# Reading a nanobody interface with AllS

The target is AllS, a helix-turn-helix transcriptional activator from Gammaproteobacteria; the sequence here may cover just one domain. The binding site spans helices, short strands and the loops between them, and the binder is a 125-residue nanobody.

Target sequence: MKANSDELITFVTVVENGSFSRAAERLGQANSVVSRTVKKLENKLGVTLLNRTTRQISLTQEGKTISARCKRC

Starting nanobody: QVQLVESGGGSVQAGGSLRLSCAASGQTSSILGYGWFRQAPGKEREGVAALTTIFRTPYYADSVKGRFTVSLDNAKNTVYLQMNSLKPEDTALYYCAAQTGITEDKLKAEYYQYWGQGTQVTVSA

Folding the sequences together gives this model.
């Protein structure tokens, strides 16, 4: 199953902005839509890309790899 | 664990330039951002510049925009701060810092887990 460009752009926007809320604001979407879109991408790829804590978002190795491949998205 | 060692500080006249270096060692693959901070005597530490490691997106304090440039040599695990058009108010102890997470504010010291010992920059009139 292939990731589509909207899902990849959503993921990259979260990584770049450091939060789901700021990514949602920038994309003009609800926070829940951004969260579900990232989850949908993870499900399609069969891997976890990021984890949330109370203070920050950490990237898994797979999240780093996909982010690096998509920096020209 | 990550270790950070700054170098390149010194004295320069106003209008001059300096380039700071920060060599990172240890578990450097865990680093998702670098920051430069400074503290002048009697003032609070402030964020100066930051760079994300994946996208290499730079962030600058308003007081240094257009004069300072942050960059990263990934092969050497070394981050740089090129400081041009220096002013006496840039005089401070400059710290390199590293974070292992992604945060909204790249210039907020509390989001950085690893710190260098600092390098002094002195700009005379």
């Amino acid at each position: 199953m292939k990731a589509n460009s909207d899902e990849l752009i959503t993921f990259v926007t979260v990584v770049e902005n450091g939060s789901f809320s700021r990514a949602a604001e920038r994309l003009g979407q609800a926070n829940s839509v951004v969260s579900r879109t990232v989850k949908k991408l993870e499900n399609k790829l069969g891997v976890t890309l990021l984890n949330r804590t109370t203070r920050q978002i950490s990237l898994t190795q797979e999240g780093k790899t996909i982010s690096a491949r998509c920096k020209r998205c | 664990q990550v270790q950070l060692v700054e170098s390149g500080g010194g004295s320069v006249q106003a209008g001059g330039s300096l380039r700071l270096s920060c060599a990172a060692s240890g578990q450097t693959s865990s680093i998702l951002g670098y920051g430069w901070f400074r503290q002048a005597p009697g003032k609070e530490r402030e964020g100066v510049a930051a760079l994300t490691t994946i996208f290499r997106t730079p962030y600058y304090a308003d007081s240094v925009k257009g004069r300072f440039t942050v960059s990263l040599d990934n092969a050497k695990n070394t981050v740089y701060l090129q400081m041009n058009s220096l002013k006496p108010e840039d005089t401070a102890l400059y710290y390199c810092a590293a974070q292992t997470g992604i945060t909204e504010d790249k210039l907020k010291a509390e989001y950085y887990q690893y710190w260098g010992q600092g390098t002094q920059v002195t700009v005379s009139a």

Residues are numbered sequentially along each chain, not by an antibody scheme. All structures and changes in binding come from computer predictions, not laboratory measurements. Each round mutates the best design so far and is judged against it.

## 1. T103S

What does T103S, which removes a methyl group in CDR3, do to binding?

It is expected to enhance affinity and is carried forward. Threonine rests against target Q56, whereas serine only grazes target N17, G18, R55 and Q56. Binder K106 gains a hydrogen bond to the backbone of target E16, so the smaller side chain may let the loop settle more favorably.

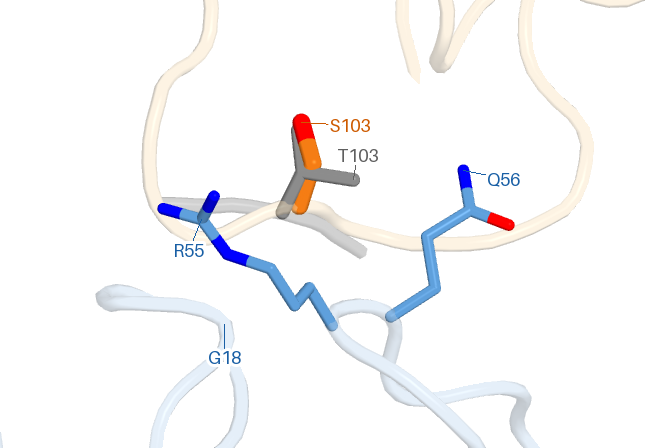
T103S is shown near target G18, R55 and Q56, with the old side chain gray, the new one orange and target residues blue. Dashes in these pictures mark polar contacts in a single prediction; only those that persist from model to model count as bonds in the text.

## 2. L32S

How does the design respond to L32S in CDR1?

Predicted affinity falls, so leucine stays. Its hydrophobic side chain lies against target L59, while the small, polar serine finds no lasting partner. Binder Y111 also loses target R55. New contacts, from binder Q99 to target Q56 and binder I102 to target L59, apparently do not compensate.

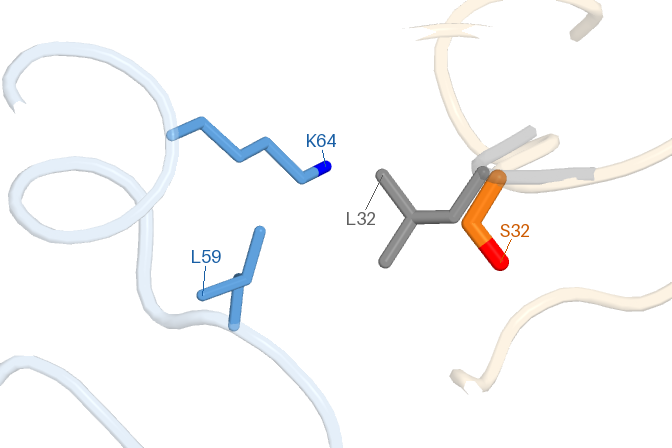
L32S is shown beside target L59 and K64.

## 3. L32R

What if the same position takes a long, charged side chain, as in L32R?

This is expected to reduce affinity sharply and is discarded. The nanobody can no longer be placed reliably on the target, so its contacts cannot be read. Together with L32S, the result suggests that the spot beside target L59 prefers a nonpolar partner.

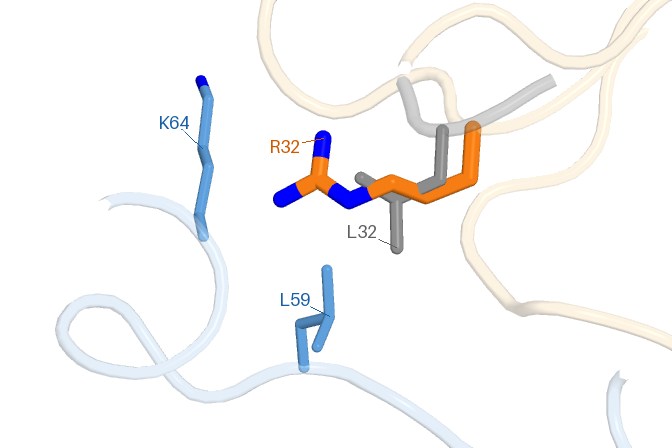
L32R is shown with target L59 and K64.

## 4. S103G

What follows when S103G removes this CDR3 side chain altogether?

Affinity is expected to drop, and serine is retained. Glycine brushes the same target residues, but the nanobody shifts. Its CDR1 backbone gains hydrogen bonds to target K71, while binder I54, F55 and E104 lose contacts with target S67, V15 and S19, respectively. Glycine may leave the loop too flexible.

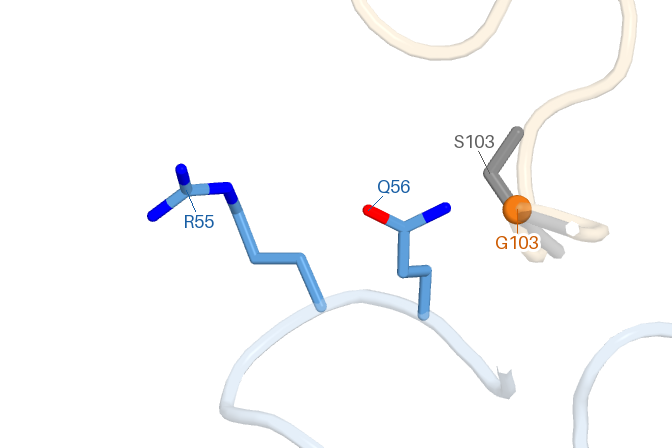
S103G appears next to target R55 and Q56.

## 5. K106L

How does K106L, trading charge for hydrophobicity in CDR3, fare?

A large loss of affinity is predicted, so lysine remains. It donates a hydrogen bond to the backbone of target E16, which a leucine side chain cannot do. Losing that bond is a plausible cause, though the variant yields no dependable binding arrangement to inspect.

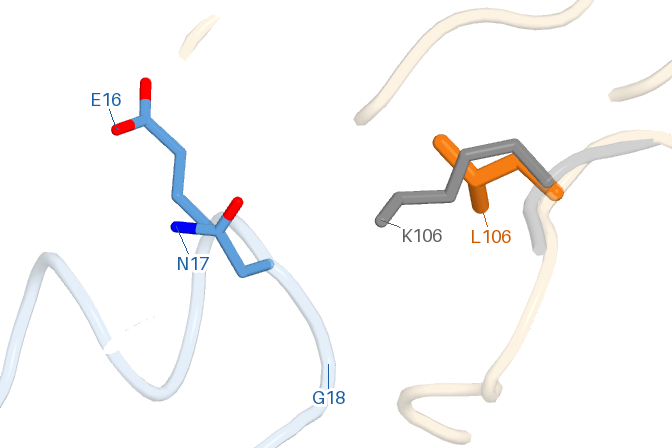
K106L is laid onto the earlier design's pose, near target E16, N17 and G18.

## 6. F55L

What happens when F55L replaces an aromatic ring in CDR2 with a branched chain?

The mutation is expected to enhance affinity and joins T103S. Phenylalanine contacts target V12, V15, E16 and S67. Leucine keeps V12 and E16, reaches target C73, and hydrogen-bonds to E16 through its backbone. Binder T52 and I102 also engage target E16, although binder I54 leaves target S67. The smaller side chain may help CDR2 fit around the glutamate.

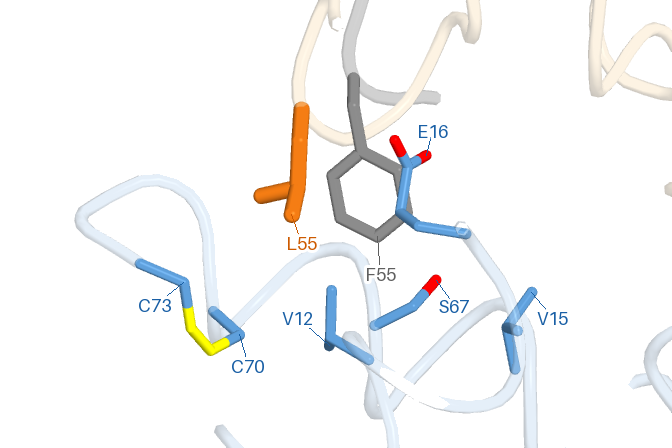
F55L is shown among target V12, V15, E16, S67, C70 and C73.

## 7. G101V

What is the effect of adding a branched side chain to CDR3 with G101V?

It is expected to reduce affinity and is not kept. The glycine backbone hydrogen-bonds to target Q56, but valine holds no consistent contact. The nanobody moves, and binder I102 loses its backbone pairing with target I57. Valine branches close to the main chain, which may disturb the loop's approach to this strand.

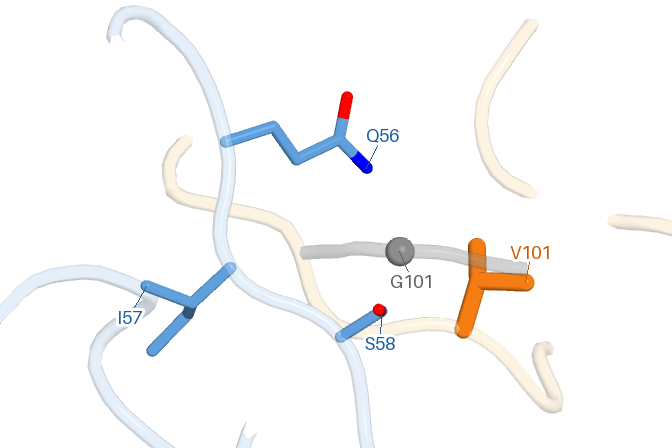
G101V is drawn with target Q56, I57 and S58.

## 8. I102M

Does I102M, a swap between hydrophobic residues in CDR3, change anything?

Predicted affinity rises, and methionine is adopted. Both residues nestle against target V15, E16 and G18 and form a backbone hydrogen bond with target I57, so the local contacts do not explain the gain. Elsewhere, binder S30 hydrogen-bonds to target K64, and binder L32 and I54 meet target V15 and V12, respectively. The flexible methionine may permit these adjustments.

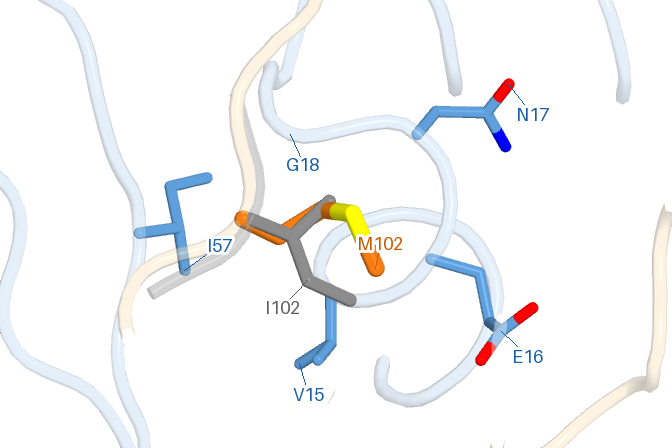
I102M is shown with target V15, E16, N17, G18 and I57.

## 9. Y59H

What comes of Y59H, which places a smaller ring in CDR2?

Affinity is expected to stay about the same, and tyrosine is kept. It only skims target N17 and R26, and histidine makes no persistent contact, suggesting a peripheral position. Binder T57 gains a hydrogen bond to target E16, while binder I54 loses target V12 and binder K106 loses its bond to target N17.

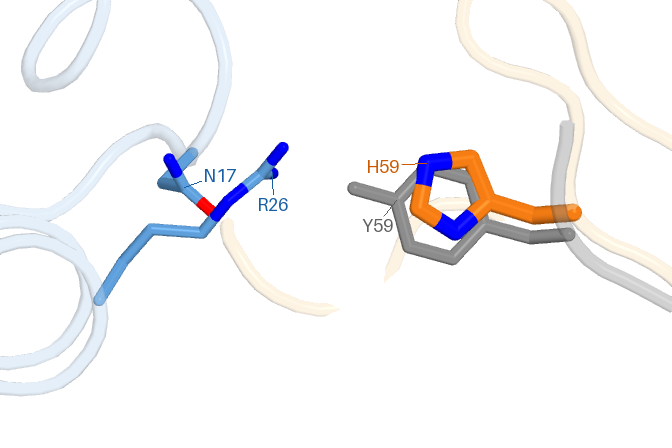
Y59H appears with target N17 and R26.

## 10. S103P

How does CDR3 respond to the backbone constraint of S103P?

The prediction is a steep fall in affinity, so serine stays. Proline loses the light contacts with target R55 and Q56, and the nanobody repositions, separating binder S30, L32 and L55 from target K64, L59 and C73, respectively. Among the residues tried at 103, serine may best combine small size with a suitable backbone shape.

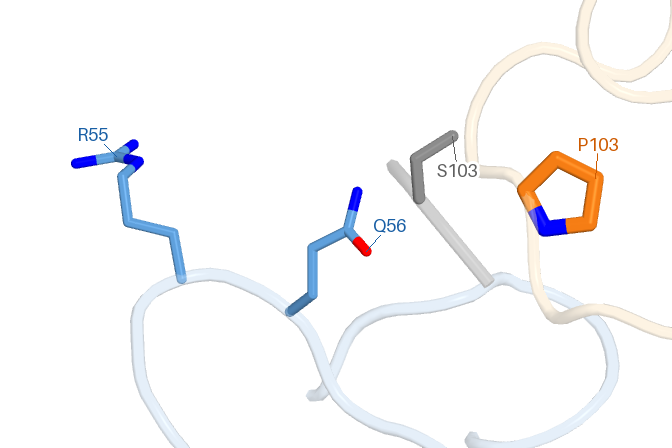
S103P is shown near target R55 and Q56.

## 11. E104W

What does E104W, exchanging an acid for a large aromatic in CDR3, bring?

It is expected to reduce affinity greatly and is dropped. Glutamate touches target S19 and forms a salt bridge with target R22; tryptophan merely leans on R22. Binder L55, M102 and K106 also lose contacts with target C73, E16 and N17, respectively. The cost could reflect the missing charge, the added bulk or these wider losses.

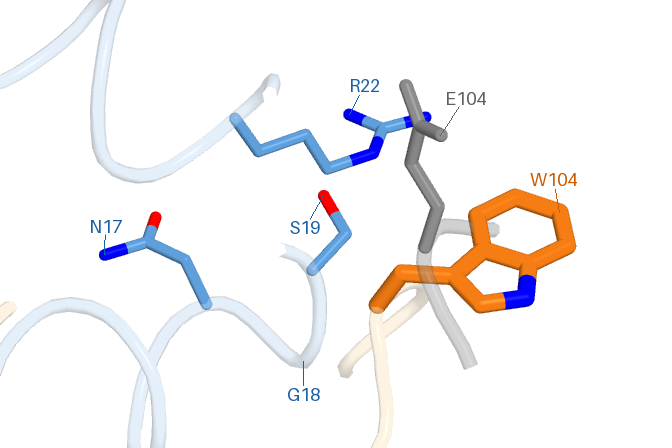
E104W is drawn with target N17, G18, S19 and R22.

## 12. S29D

What happens when S29D adds a negative charge to CDR1?

Predicted affinity is essentially unchanged, and the best design so far stands. Like serine, aspartate only grazes target K64, and no salt bridge appears. Binder E104 gains a hydrogen bond to target S19 as binder K106 loses one to target N17. Opposite charges can be neighbors without pairing usefully.

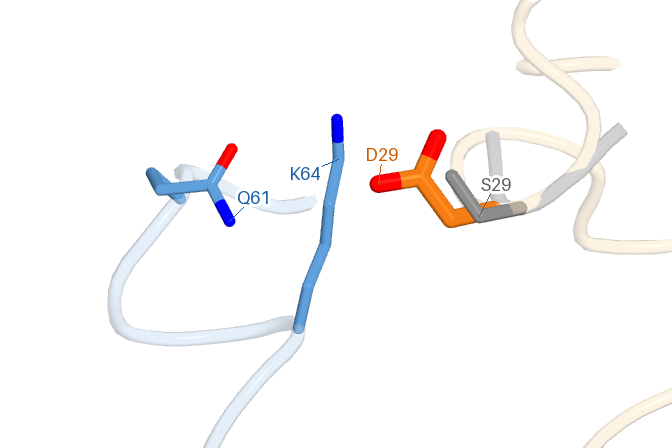
S29D is shown beside target Q61 and K64.

## 13. L55F

With I102M now present, how does restoring phenylalanine through L55F turn out?

A large reduction in affinity is expected, so leucine remains. The ring preserves the contacts with target V12 and E16 but gives up target C73. Despite new hydrogen bonds elsewhere, binder S30, L32 and G101 lose their links to target K64, V15 and Q56, respectively. As in round 6, leucine appears to fit this surface better.

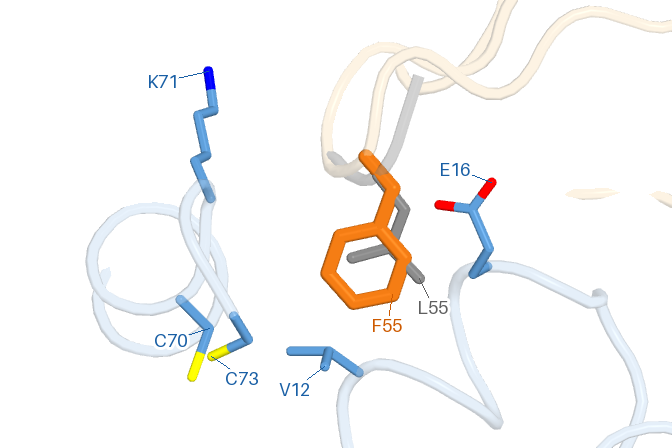
L55F appears among target V12, E16, C70, K71 and C73.

## 14. K106R

What results from K106R, which keeps the positive charge in CDR3?

Affinity is predicted to fall substantially, and lysine is retained. It now hydrogen-bonds to the backbones of target E16 and N17, whereas arginine bonds to and lies against E16 but misses N17. The nanobody shifts, losing contacts with target K64, L59 and C73. Considered alongside K106L, this suggests that both the shape and the hydrogen bonding of lysine matter.

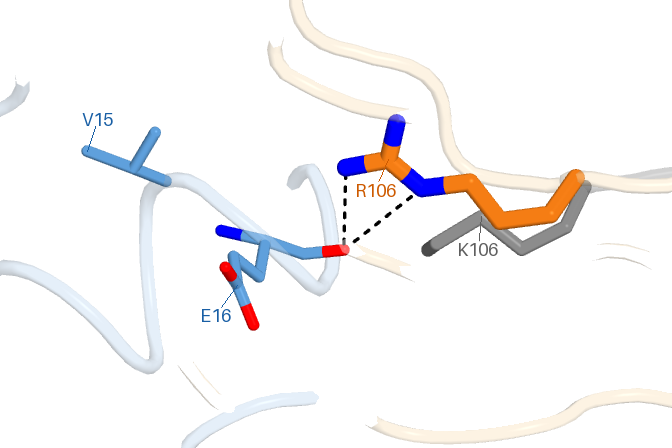
K106R is shown near target V15 and E16, with the earlier binder laid onto the variant's pose.

## 15. G101W

What happens when G101W puts the largest side chain in place of glycine in CDR3?

It is expected to enhance affinity and is carried forward. Tryptophan keeps the backbone hydrogen bond to target Q56 and spreads across target N51, R52, T53, Q56, I57 and S58. This seems to outweigh binder M102 losing target V15 and binder K106 losing target N17. Unlike valine, tryptophan branches farther from the backbone, which may let its flat ring cover the strands without dislodging the loop.

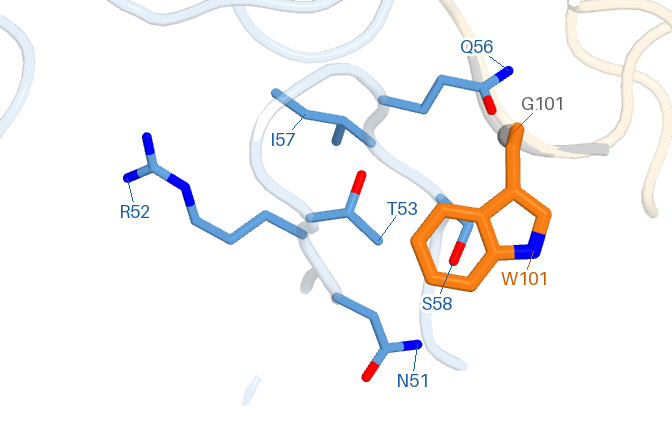
G101W is drawn with target N51, R52, T53, Q56, I57 and S58.

## 16. E104F

How does a different aromatic at position 104, E104F, compare with glutamate?

Little change in affinity is expected, so glutamate stays. Phenylalanine gives up the salt bridge to target R22 and the hydrogen bond to target S19, but it rests on R22 and makes a backbone hydrogen bond with target N17, perhaps an even trade. The salt bridge thus looks dispensable here. E104W was tried before G101W was present, so ring size may not be the only reason the two differ.

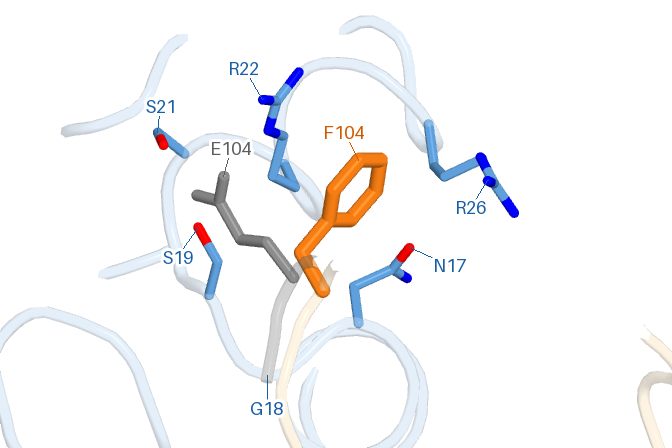
E104F is shown with target N17, G18, S19, S21, R22 and R26.

## The resulting design

The overall best is the design from round 15, carrying F55L/G101W/I102M/T103S. Its predicted affinity is far higher than that of the starting nanobody, and its interface is modelled with confidence.

Final sequence: QVQLVESGGGSVQAGGSLRLSCAASGQTSSILGYGWFRQAPGKEREGVAALTTILRTPYYADSVKGRFTVSLDNAKNTVYLQMNSLKPEDTALYYCAAQTWMSEDKLKAEYYQYWGQGTQVTVSA

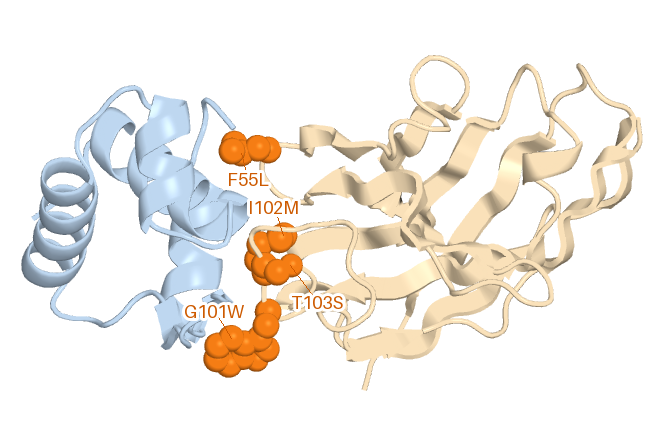
The final complex shows the target in pale blue and the binder in pale orange, with side chains that differ from the start as orange spheres.

## What AllS wants from a binder

The predictions favor a CDR3 that follows the target's strands, with backbone hydrogen bonds to target Q56 and I57. On the binder, they favor a broad aromatic at 101, a flexible hydrophobic methionine at 102, a small serine at 103, and lysine at 106 to reach the backbone of target E16. Binder 104, facing target R22, accepts glutamate or phenylalanine. Binder Y111 also lies against target R55 and Q56, though it was never varied.

On the helical side, the predictions favor leucine at binder 32, against target V15 and L59, and at binder 55, against target V12 and C73. Binder residues 52 to 55 surround target E16 with hydrogen bonds, mostly from their backbone.

The binder choices to avoid, by these predictions, are polar or charged residues at 32, phenylalanine at 55, valine at 101, glycine or proline at 103, tryptophan at 104, and leucine or arginine at 106. The mutations tried at the rim, binder 29 and 59, offer no expected gain in affinity.